Fitting an antibody Fv to a DUF7683 domain

How could an antibody grip a surface on which greasy side chains lay mixed with hydroxyls and charges? This site on a DUF7683 domain-containing protein from Flavobacterium set isoleucines and aromatic rings beside threonines, arginines and a glutamate, so a partner had to cover nonpolar surface without stranding polar groups. All structures and binding outcomes here were computational predictions, and none came from an assay.

Target sequence: MPYKRNNIVKIVTYIQESEYSNDLINREINCSHIPITILRTIFNNVGDDYEMFLPYEINLEKSITLNSFMNPPIMFDFSKYEYALQRYGDYEAI

Starting Fv: VH: EVQLQQSGVELVRAGSSVKMSCKASGYTFADHVMNWVKQRPGQGLEWIGYNDISNGYIAYNEKFKGKTTLTVDKSSSTAYMQLRSLTSEDSAVYFCARMYDPVEEELTEYWGQGTTLTVSS VL: DIQMTQIPSSLSASLGDRVSISCRASQDVVKALNWYQQKPDGTIKLLIYFTSNLASGVPSRFSGSGSGTDYSLTISNLEQEDIATYFCQQLGYMSFTFGGGTKLEIK

Here is the predicted structure of the unmutated complex.
């Protein structure tokens, strides 16, 4: 049977803001407009995770670069929250 | 070998529309970003927009909103750019370019040969 | 939109020379800046991505540097094949603006 896992219908990209102590997501900010190749450059070590479906930690340096693409800019608060880039994809039904 | 083959020279009348193509080969088309760039003689390069084929997001330079429509056909690995309401200001060479990708062994950008558009009155 | 001012607009130098081309952004582009070479036949190549990273197949005599609003491309030991027009492009803001270009000639 032909394999159809790469028939993704929709991918969205979020910056997830979560609490350190319990990993509860406080909010997600849509950044699907940032080109995938720019994301791969900012995070620069995606290895075999070409689609970037694993979470990628956002530190202060990365937050500044990501914010250049945001309107309005994100108010990062690293004293309260940790941040990750998270992409999600849905597959087309066979 | 990665290649971007653009459609040939276009000579069209003012007020009409044109749709030019960029056929990709040698890589996984759906995983990458396709840029479009305009170059008028003596004017340098202007970014028109991109199609992030990986998620379907399309962005336009504000100058080209309303003028340009970017589409793709994943089954034929072909990107398209349509220009409408043509004027002499649209006479230029138009390039497609696959944005570089740092996870590839050959870390470079691939540019098509350009499509020359001449708009006549 | 971000404006990109590229200096000089043209440059004449000798084989073996070292030259630098400047690109200034109207706002901080956070090192998201590429350099391109356009040969006289119209062929365009990526030289440098994100300020200082060499693209594959680009000779090490090309180098990039800068931060904030000020960036430069340096070509050492100029060769005949370096006759081209050079462009910077910022990718830090969604206008993805190119500089006006620098035409390099070898005298």
């Amino acid at each position: 049977m032909p394999y159809k896992r790469n028939n993704i219908v929709k991918i969205v990209t979020y910056i997830q803001e979560s609490e350190y102590s319990n990993d509860l997501i406080n909010r997600e900010i849509n950044c699907s407009h940032i080109p995938i190749t720019i994301l791969r450059t900012i995070f620069n070590n995606v290895g075999d995770d070409y689609e970037m479906f694993l979470p990628y930690e956002i530190n202060l340096e990365k937050s500044i670069t990501l914010n250049s693409f945001m309107n309005p800019p994100i108010m990062f608060d690293f004293s309260k929250y940790e941040y990750a880039l998270q992409r999600y994809g849905d597959y087309e039904a066979i | 070998e990665v290649q971007l083959q653009q459609s040939g020279v276009e000579l069209v009348r003012a007020g009409s529309s044109v749709k030019m193509s960029c056929k990709a080969s040698g890589y996984t088309f759906a995983d990458h970003v396709m840029n479009w760039v305009k170059q008028r003689p003596g004017q340098g390069l202007e970014w028109i927009g991109y199609n992030d084929i990986s998620n379907g997001y399309i962005a336009y330079n504000e100058k080209f909103k309303g003028k340009t429509t970017l589409t793709v056909d994943k089954s034929s690995s072909t990107a398209y750019m349509q220009l409408r309401s043509l004027t002499s200001e649209d006479s230029a060479v138009y390039f497609c370019a696959r944005m570089y990708d740092p996870v590839e062994e050959e870390l470079t950008e691939y540019w098509g040969q350009g499509t020359t558009l001449t708009v006549s009155s | 939109d971000i404006q990109m001012t590229q200096i000089p607009s043209s440059l004449s130098a000798s084989l073996g020379d070292r030259v630098s081309i400047s690109c200034r952004a109207s706002q901080d582009v956070v090192k998201a800046l590429n350099w391109y070479q356009q040969k006289p036949d119209g062929t365009i190549k990526l030289l440098i991505y994100f300020t200082s990273n060499l693209a594959s197949g680009v000779p090490s005599r090309f180098s990039g540097s800068g931060s904030g609003t000020d960036y430069s491309l340096t070509i050492s030991n100029l060769e005949q094949e370096d006759i081209a027009t050079y462009f910077c492009q910022q990718l830090g803001y969604m206008s993805f603006t190119f500089g006006g270009g620098t035409k390099l000639e070898i005298k």

Binder residues carry the prefix H: (heavy chain) or L: (light chain), and target residues carry none. Numbering runs sequentially along each chain. Each mutant was built on, and compared with, the current lead, which at first was the starting Fv.

1. Provided L:V30Y and L:Y93D were present, the binder's hold on the target was predicted to loosen. L:Val30 in CDR-L1 had rested against Thr65, and L:Tyr93 in CDR-L3 against Ser68. The mutant could not be placed reliably, so its new contacts were unknown. Added bulk at the first position or charge at the second might have been responsible.

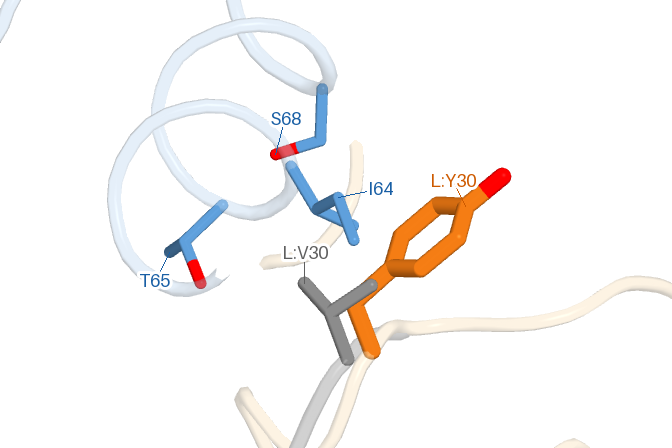
L:V30Y overlaid on the lead's pose near Ile64, Thr65 and Ser68, with the old side chain gray, the new one orange and target residues blue. In every panel, a dashed line is a polar contact in that particular model; the text follows the consensus of the predictions, so the two can differ.

2. Once H:D52M and H:Y100N were introduced, the modelled interaction weakened. H:Asp52 in CDR-H2 had touched Ile36 and hydrogen-bonded to its backbone, whereas H:Tyr100 in CDR-H3 only grazed Thr37 and Thr41. No dependable arrangement emerged. Methionine is a poor substitute for a carboxylate as a hydrogen-bond acceptor, which offered a plausible cause.

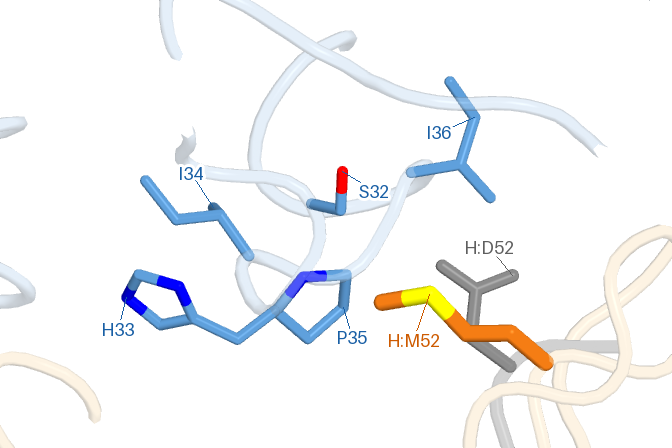
H:D52M overlaid on the lead's pose beside target residues Ser32 to Ile36.

3. For the H:D52R and H:Y57W variant, the computed strength of binding shrank. Arginine replaced the short acceptor at Ile36 with a long, positive donor, while tryptophan enlarged the CDR-H2 ring that had lain against Ser32 and His33. The binding geometry was uncertain, and either swap could have upset this loop's fit.

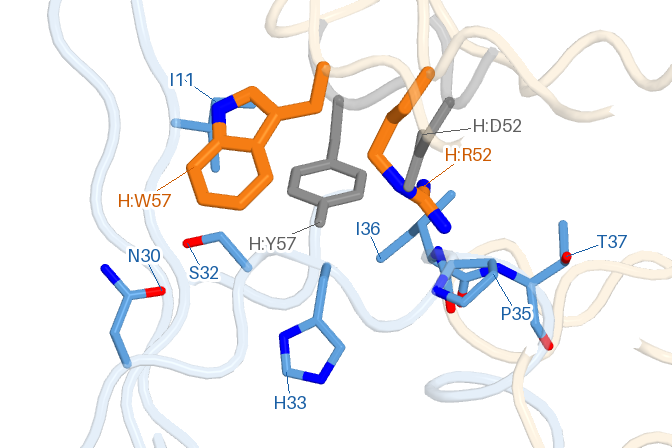
H:D52R and H:Y57W overlaid on the lead's pose near Ser32, His33 and Ile36.

4. With L:L91M and L:G92T, predicted binding weakened. In CDR-L3, L:Leu91 had contacted Ile38, and the backbone of L:Gly92 had hydrogen-bonded to Ser68. The mutant's position remained unresolved. Branched threonine permits fewer backbone shapes than glycine and may have distorted the loop, although the methionine could not be excluded.

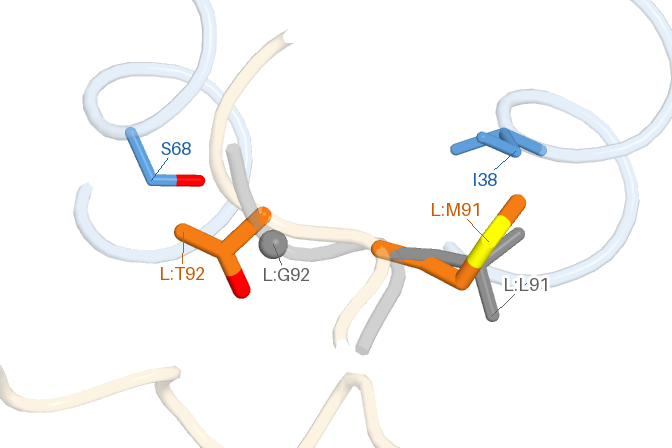
L:G92T and L:L91M with the target's Ile38 and Ser68.

5. Provided H:D31F and L:L91W were present, the hold was predicted to tighten greatly, and this mutant became the current lead. H:Asp31 in CDR-H1 had put a negative charge close to Glu51. Phenylalanine removed that pairing, kept the backbone hydrogen bond to Arg40 and lay against Tyr50 and Glu51. L:Trp91 retained Ile38 and also reached Thr41. Elsewhere H:Met99 gained Pro35, while H:Asp101 lost packing with Arg40 but kept their salt bridge. Relieved repulsion and greater burial probably both helped, though their shares could not be separated.

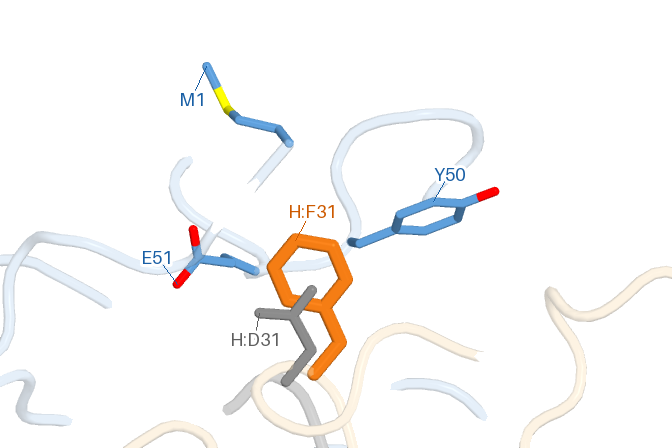
H:D31F beside the target's Met1, Tyr50 and Glu51.

6. Once H:F31M and H:P102N were introduced, the predicted interaction weakened sharply. The swaps removed the ring against Tyr50 and Glu51 and the CDR-H3 proline against Arg40 and Thr41, and no trustworthy complex resulted. Proline restricts its backbone, so asparagine may have relaxed a loop shape that the interface needed.

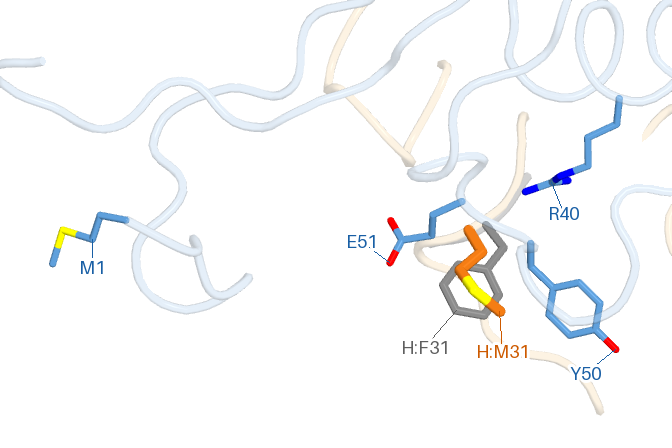
H:F31M near the target's Arg40, Tyr50 and Glu51.

7. For the H:Y50W and L:F96W variant, modelled binding strength shrank markedly. H:Trp50 in CDR-H2 still met Pro35 but lacked the hydrogen bond that tyrosine had made to the His33 backbone. L:Trp96 in CDR-L3 kept Ile38 but exchanged Phe69 for Pro35, and L:Val30 lost Thr65. Larger rings apparently could not compensate for the missing hydroxyl and the altered fit.

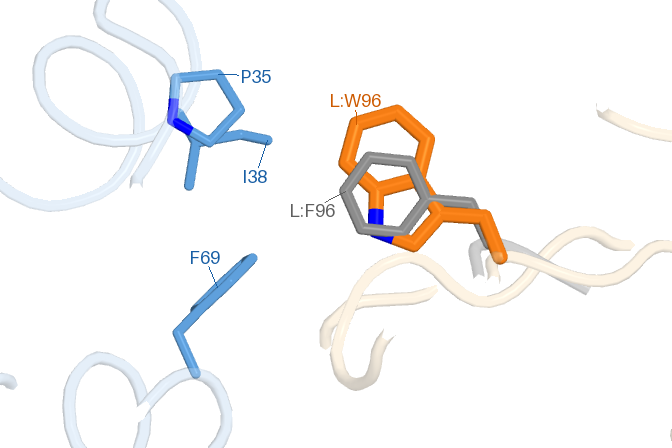
L:F96W among the target's Pro35, Ile38 and Phe69.

8. With H:Y50M and H:D52T, computed binding became far weaker. The original side chains had hydrogen-bonded to the backbone at His33 and Ile36, respectively. The mutant had no well-defined placement. Methionine lacks the hydroxyl and threonine the carboxylate, so losing these anchors was a reasonable explanation.

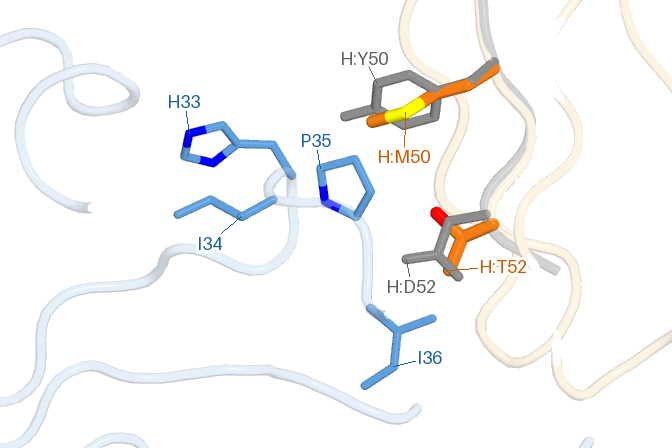
H:Y50M and H:D52T overlaid on the lead's pose along His33, Ile34, Pro35 and Ile36.

9. Provided H:F31L and L:V30T were present, the hold was expected to stay about the same, and the lead was retained. H:Leu31 preserved the contacts with Arg40, Tyr50 and Glu51 and added Tyr3. L:Thr30 stayed against Ile64 and hydrogen-bonded to Thr65, which valine had merely touched. The H:Ala30 backbone gained a hydrogen bond to Arg5, while H:Met99 lost Thr37. An aromatic ring therefore seemed dispensable at H:31, casting more suspicion on the proline swap in mutant 6.

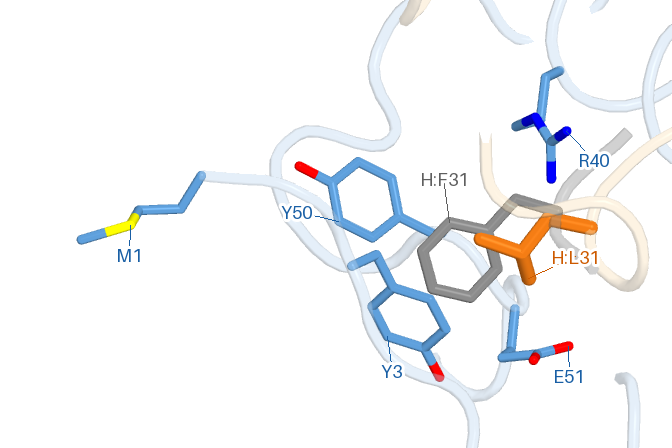
H:F31L with the target's Tyr3, Arg40, Tyr50 and Glu51.

10. Once H:Y57Q and H:V103F were introduced, the modelled interaction weakened considerably. H:Gln57 kept Ser32 but lost His33. In CDR-H3, H:Phe103 added Val46 to valine's contacts with Arg40 and Tyr50. The tyrosine ring against His33 may have been worth more than this addition, or phenylalanine may have been too bulky.

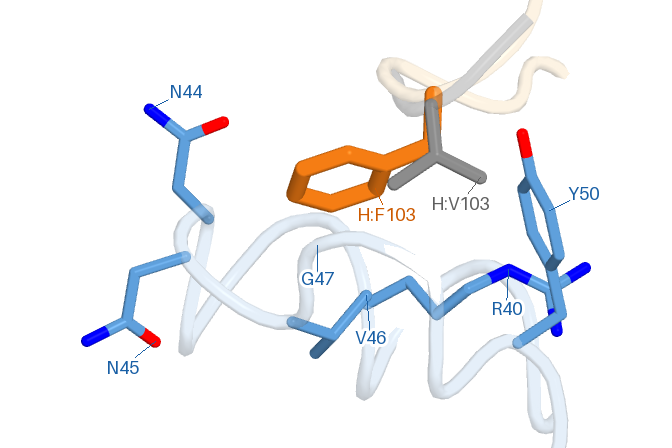
H:V103F near the target's Arg40, Val46 and Tyr50.

11. For the H:D101E and L:F96E variant, predicted binding strength fell steeply. H:Asp101 in CDR-H3 had touched Thr37 and formed a salt bridge with Arg40, and L:Phe96 had covered Ile38 and Phe69. Neither glutamate made a lasting contact. The light chain gained contacts at Thr65 and Ile42, but H:Asp52 and H:Ser54 left Ile36. Keeping the charge had not preserved the salt bridge, and a carboxylate probably suited the nonpolar patch poorly.

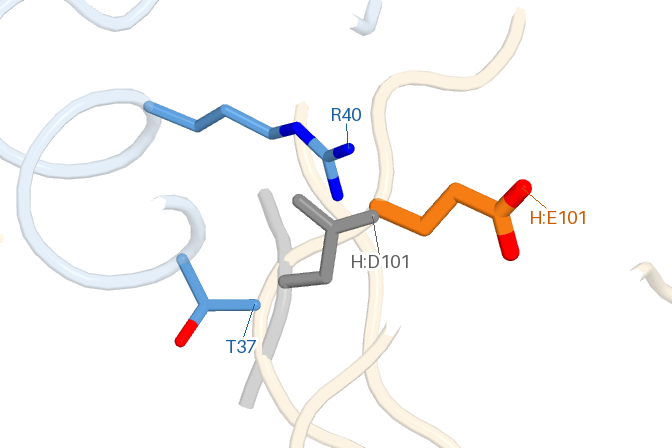
H:D101E beside the target's Thr37 and Arg40.

12. With L:V30D and L:Y93H, computed binding held roughly steady, and the lead was unchanged. L:Asp30 traded valine's packing against Ile64 and Thr65 for a hydrogen bond to Thr65, while L:His93 met Ser68 as tyrosine had. This region seemed to accept a small polar residue at L:30 and another flat ring at L:93.

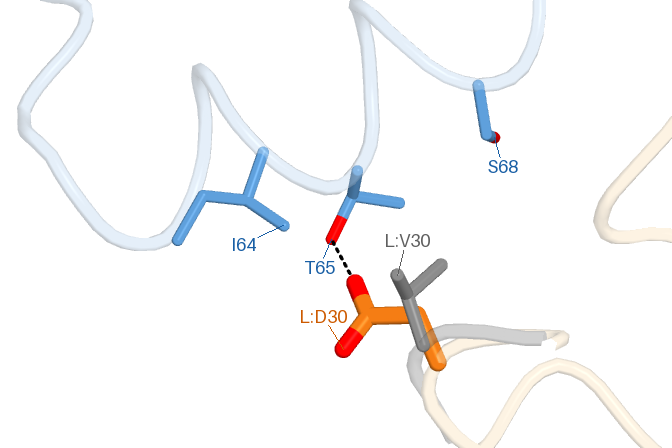
L:V30D near the target's Ile64, Thr65 and Ser68.

13. Provided H:Y57D and L:W91V were present, the hold was predicted to loosen drastically. The swaps removed one ring from Ser32 and His33 and another from Ile38 and Thr41. Where the mutant sat was unclear, but both replacements were probably too short to cover the same surfaces.

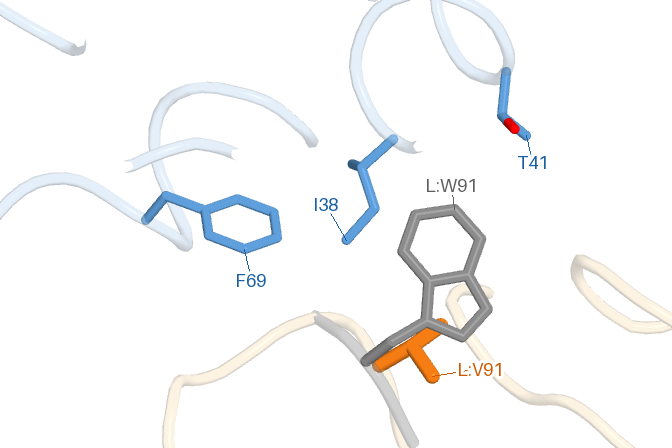
L:W91V overlaid on the lead's pose near Ile38, Thr41 and Phe69.

14. Once H:H32Y and H:S54T were introduced, the computed interaction weakened substantially. H:Tyr32 in CDR-H1, like histidine, only brushed Thr37 and Arg40. H:Thr54 in CDR-H2 kept serine's Ile36 contact and Arg87 hydrogen bond, adding a backbone hydrogen bond to Arg5. H:Phe31 gained Pro2 and Tyr3, and H:Asp101 regained packing with Arg40, while H:Tyr57 lost Ser32 and H:Met99 lost Pro35. These contacts did not explain so large a decline.

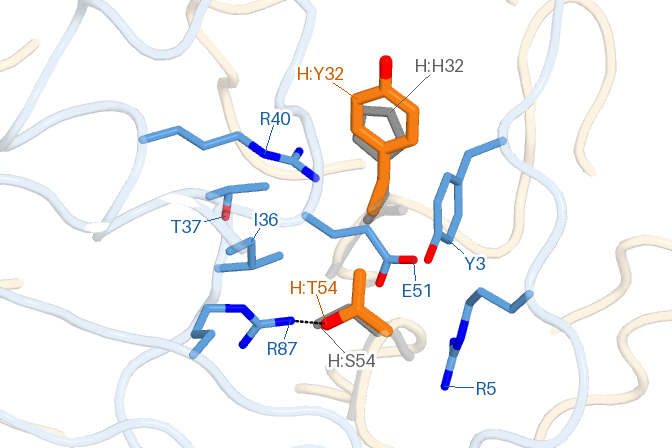
H:S54T and H:H32Y with the target's Arg5, Ile36, Thr37, Arg40 and Arg87.

15. For the H:V33M and H:P102Y variant, predicted binding strength dropped heavily. H:Met33 in CDR-H1 kept valine's contacts with Pro35 and Thr37, while H:Tyr102 retained Thr41 but left Arg40 for Asn44. Although H:His32 gained a hydrogen bond to Arg40, H:Met99 lost Pro35, Thr37 and Ile38. The larger side chains may have pushed CDR-H3 away from this nonpolar patch.

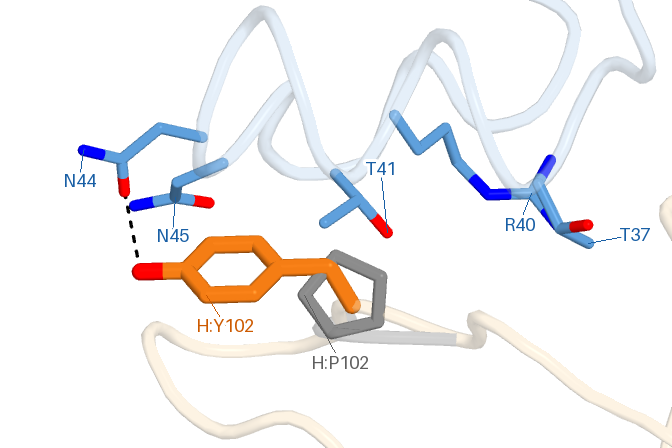
H:P102Y near the target's Arg40, Thr41 and Asn44.

16. With H:A30T and L:A32L, predicted binding improved, and this mutant became the current lead. Neither alanine had made a stable contact. H:Thr30 in CDR-H1 only skimmed Arg5, but L:Leu32 in CDR-L1 reached Thr65 and Phe69. Nearby, L:Trp91 gained Phe69 and L:Met94 gained His33, while the backbone hydrogen bond to Ser68 passed from L:Gly92 to L:Tyr93. L:Val30 lost Thr65, and L:Phe96 lost Phe69. Leucine filling unused nonpolar space was the likelier cause, although neither swap was tested alone.

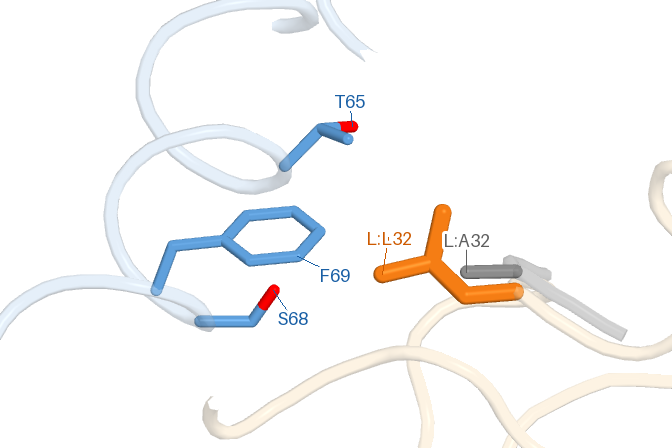
L:A32L with the target's Thr65, Ser68 and Phe69.

17. Provided H:Y57E and L:Y93L were present, the hold was predicted to loosen severely. H:Tyr57 had covered Ser32 and His33, and L:Tyr93 had both touched Ser68 and shared a backbone hydrogen bond with it. No reliable complex was obtained. Every mutant lacking H:Tyr57 had fared worse, which suggested that this ring mattered, though each carried a second swap.

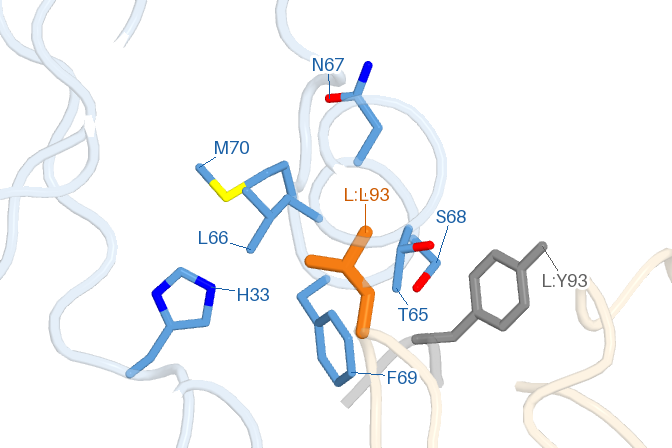
L:Y93L overlaid on the lead's pose near His33, Ser68 and Phe69.

The best design overall was mutant 16, which carried H:A30T, H:D31F, L:A32L and L:L91W. It was predicted to bind far better than the starting Fv, with a confidently modelled interface.

Final Fv: VH: EVQLQQSGVELVRAGSSVKMSCKASGYTFTFHVMNWVKQRPGQGLEWIGYNDISNGYIAYNEKFKGKTTLTVDKSSSTAYMQLRSLTSEDSAVYFCARMYDPVEEELTEYWGQGTTLTVSS VL: DIQMTQIPSSLSASLGDRVSISCRASQDVVKLLNWYQQKPDGTIKLLIYFTSNLASGVPSRFSGSGSGTDYSLTISNLEQEDIATYFCQQWGYMSFTFGGGTKLEIK

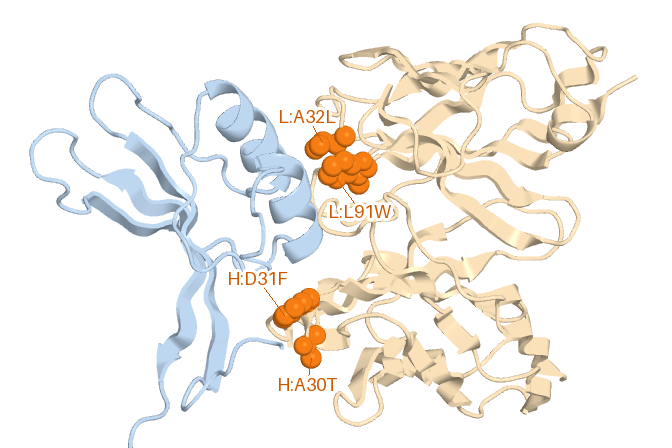
The whole final complex, with the target pale blue, the binder pale orange and side chains differing from the start as orange spheres.

What did this target want? Because swaps came in pairs, preferences at single positions remained inferences. Along Ser32 to Ile36, the predictions favored H:Tyr50 and H:Asp52 as partners for the target's backbone, with H:Tyr57 against His33. Around Pro35, Thr37, Arg40 and Thr41, they favored keeping H:Val33, H:Met99, H:Pro102 and H:Val103, together with the short H:Asp101 for the salt bridge. Beside Tyr50 and Glu51, they favored phenylalanine or leucine at H:31. The Ile38 and Phe69 patch was best served by the nonpolar L:Trp91, L:Phe96 and L:Leu32, while L:30 tolerated valine, threonine or aspartate and L:93 tolerated tyrosine or histidine.

The predictions argued against placing an acid near Glu51 or the Ile38 patch, removing the CDR-H2 hydrogen-bonding groups, and enlarging residues that already fitted closely. They favored adding nonpolar bulk where there was room while leaving the polar anchors intact.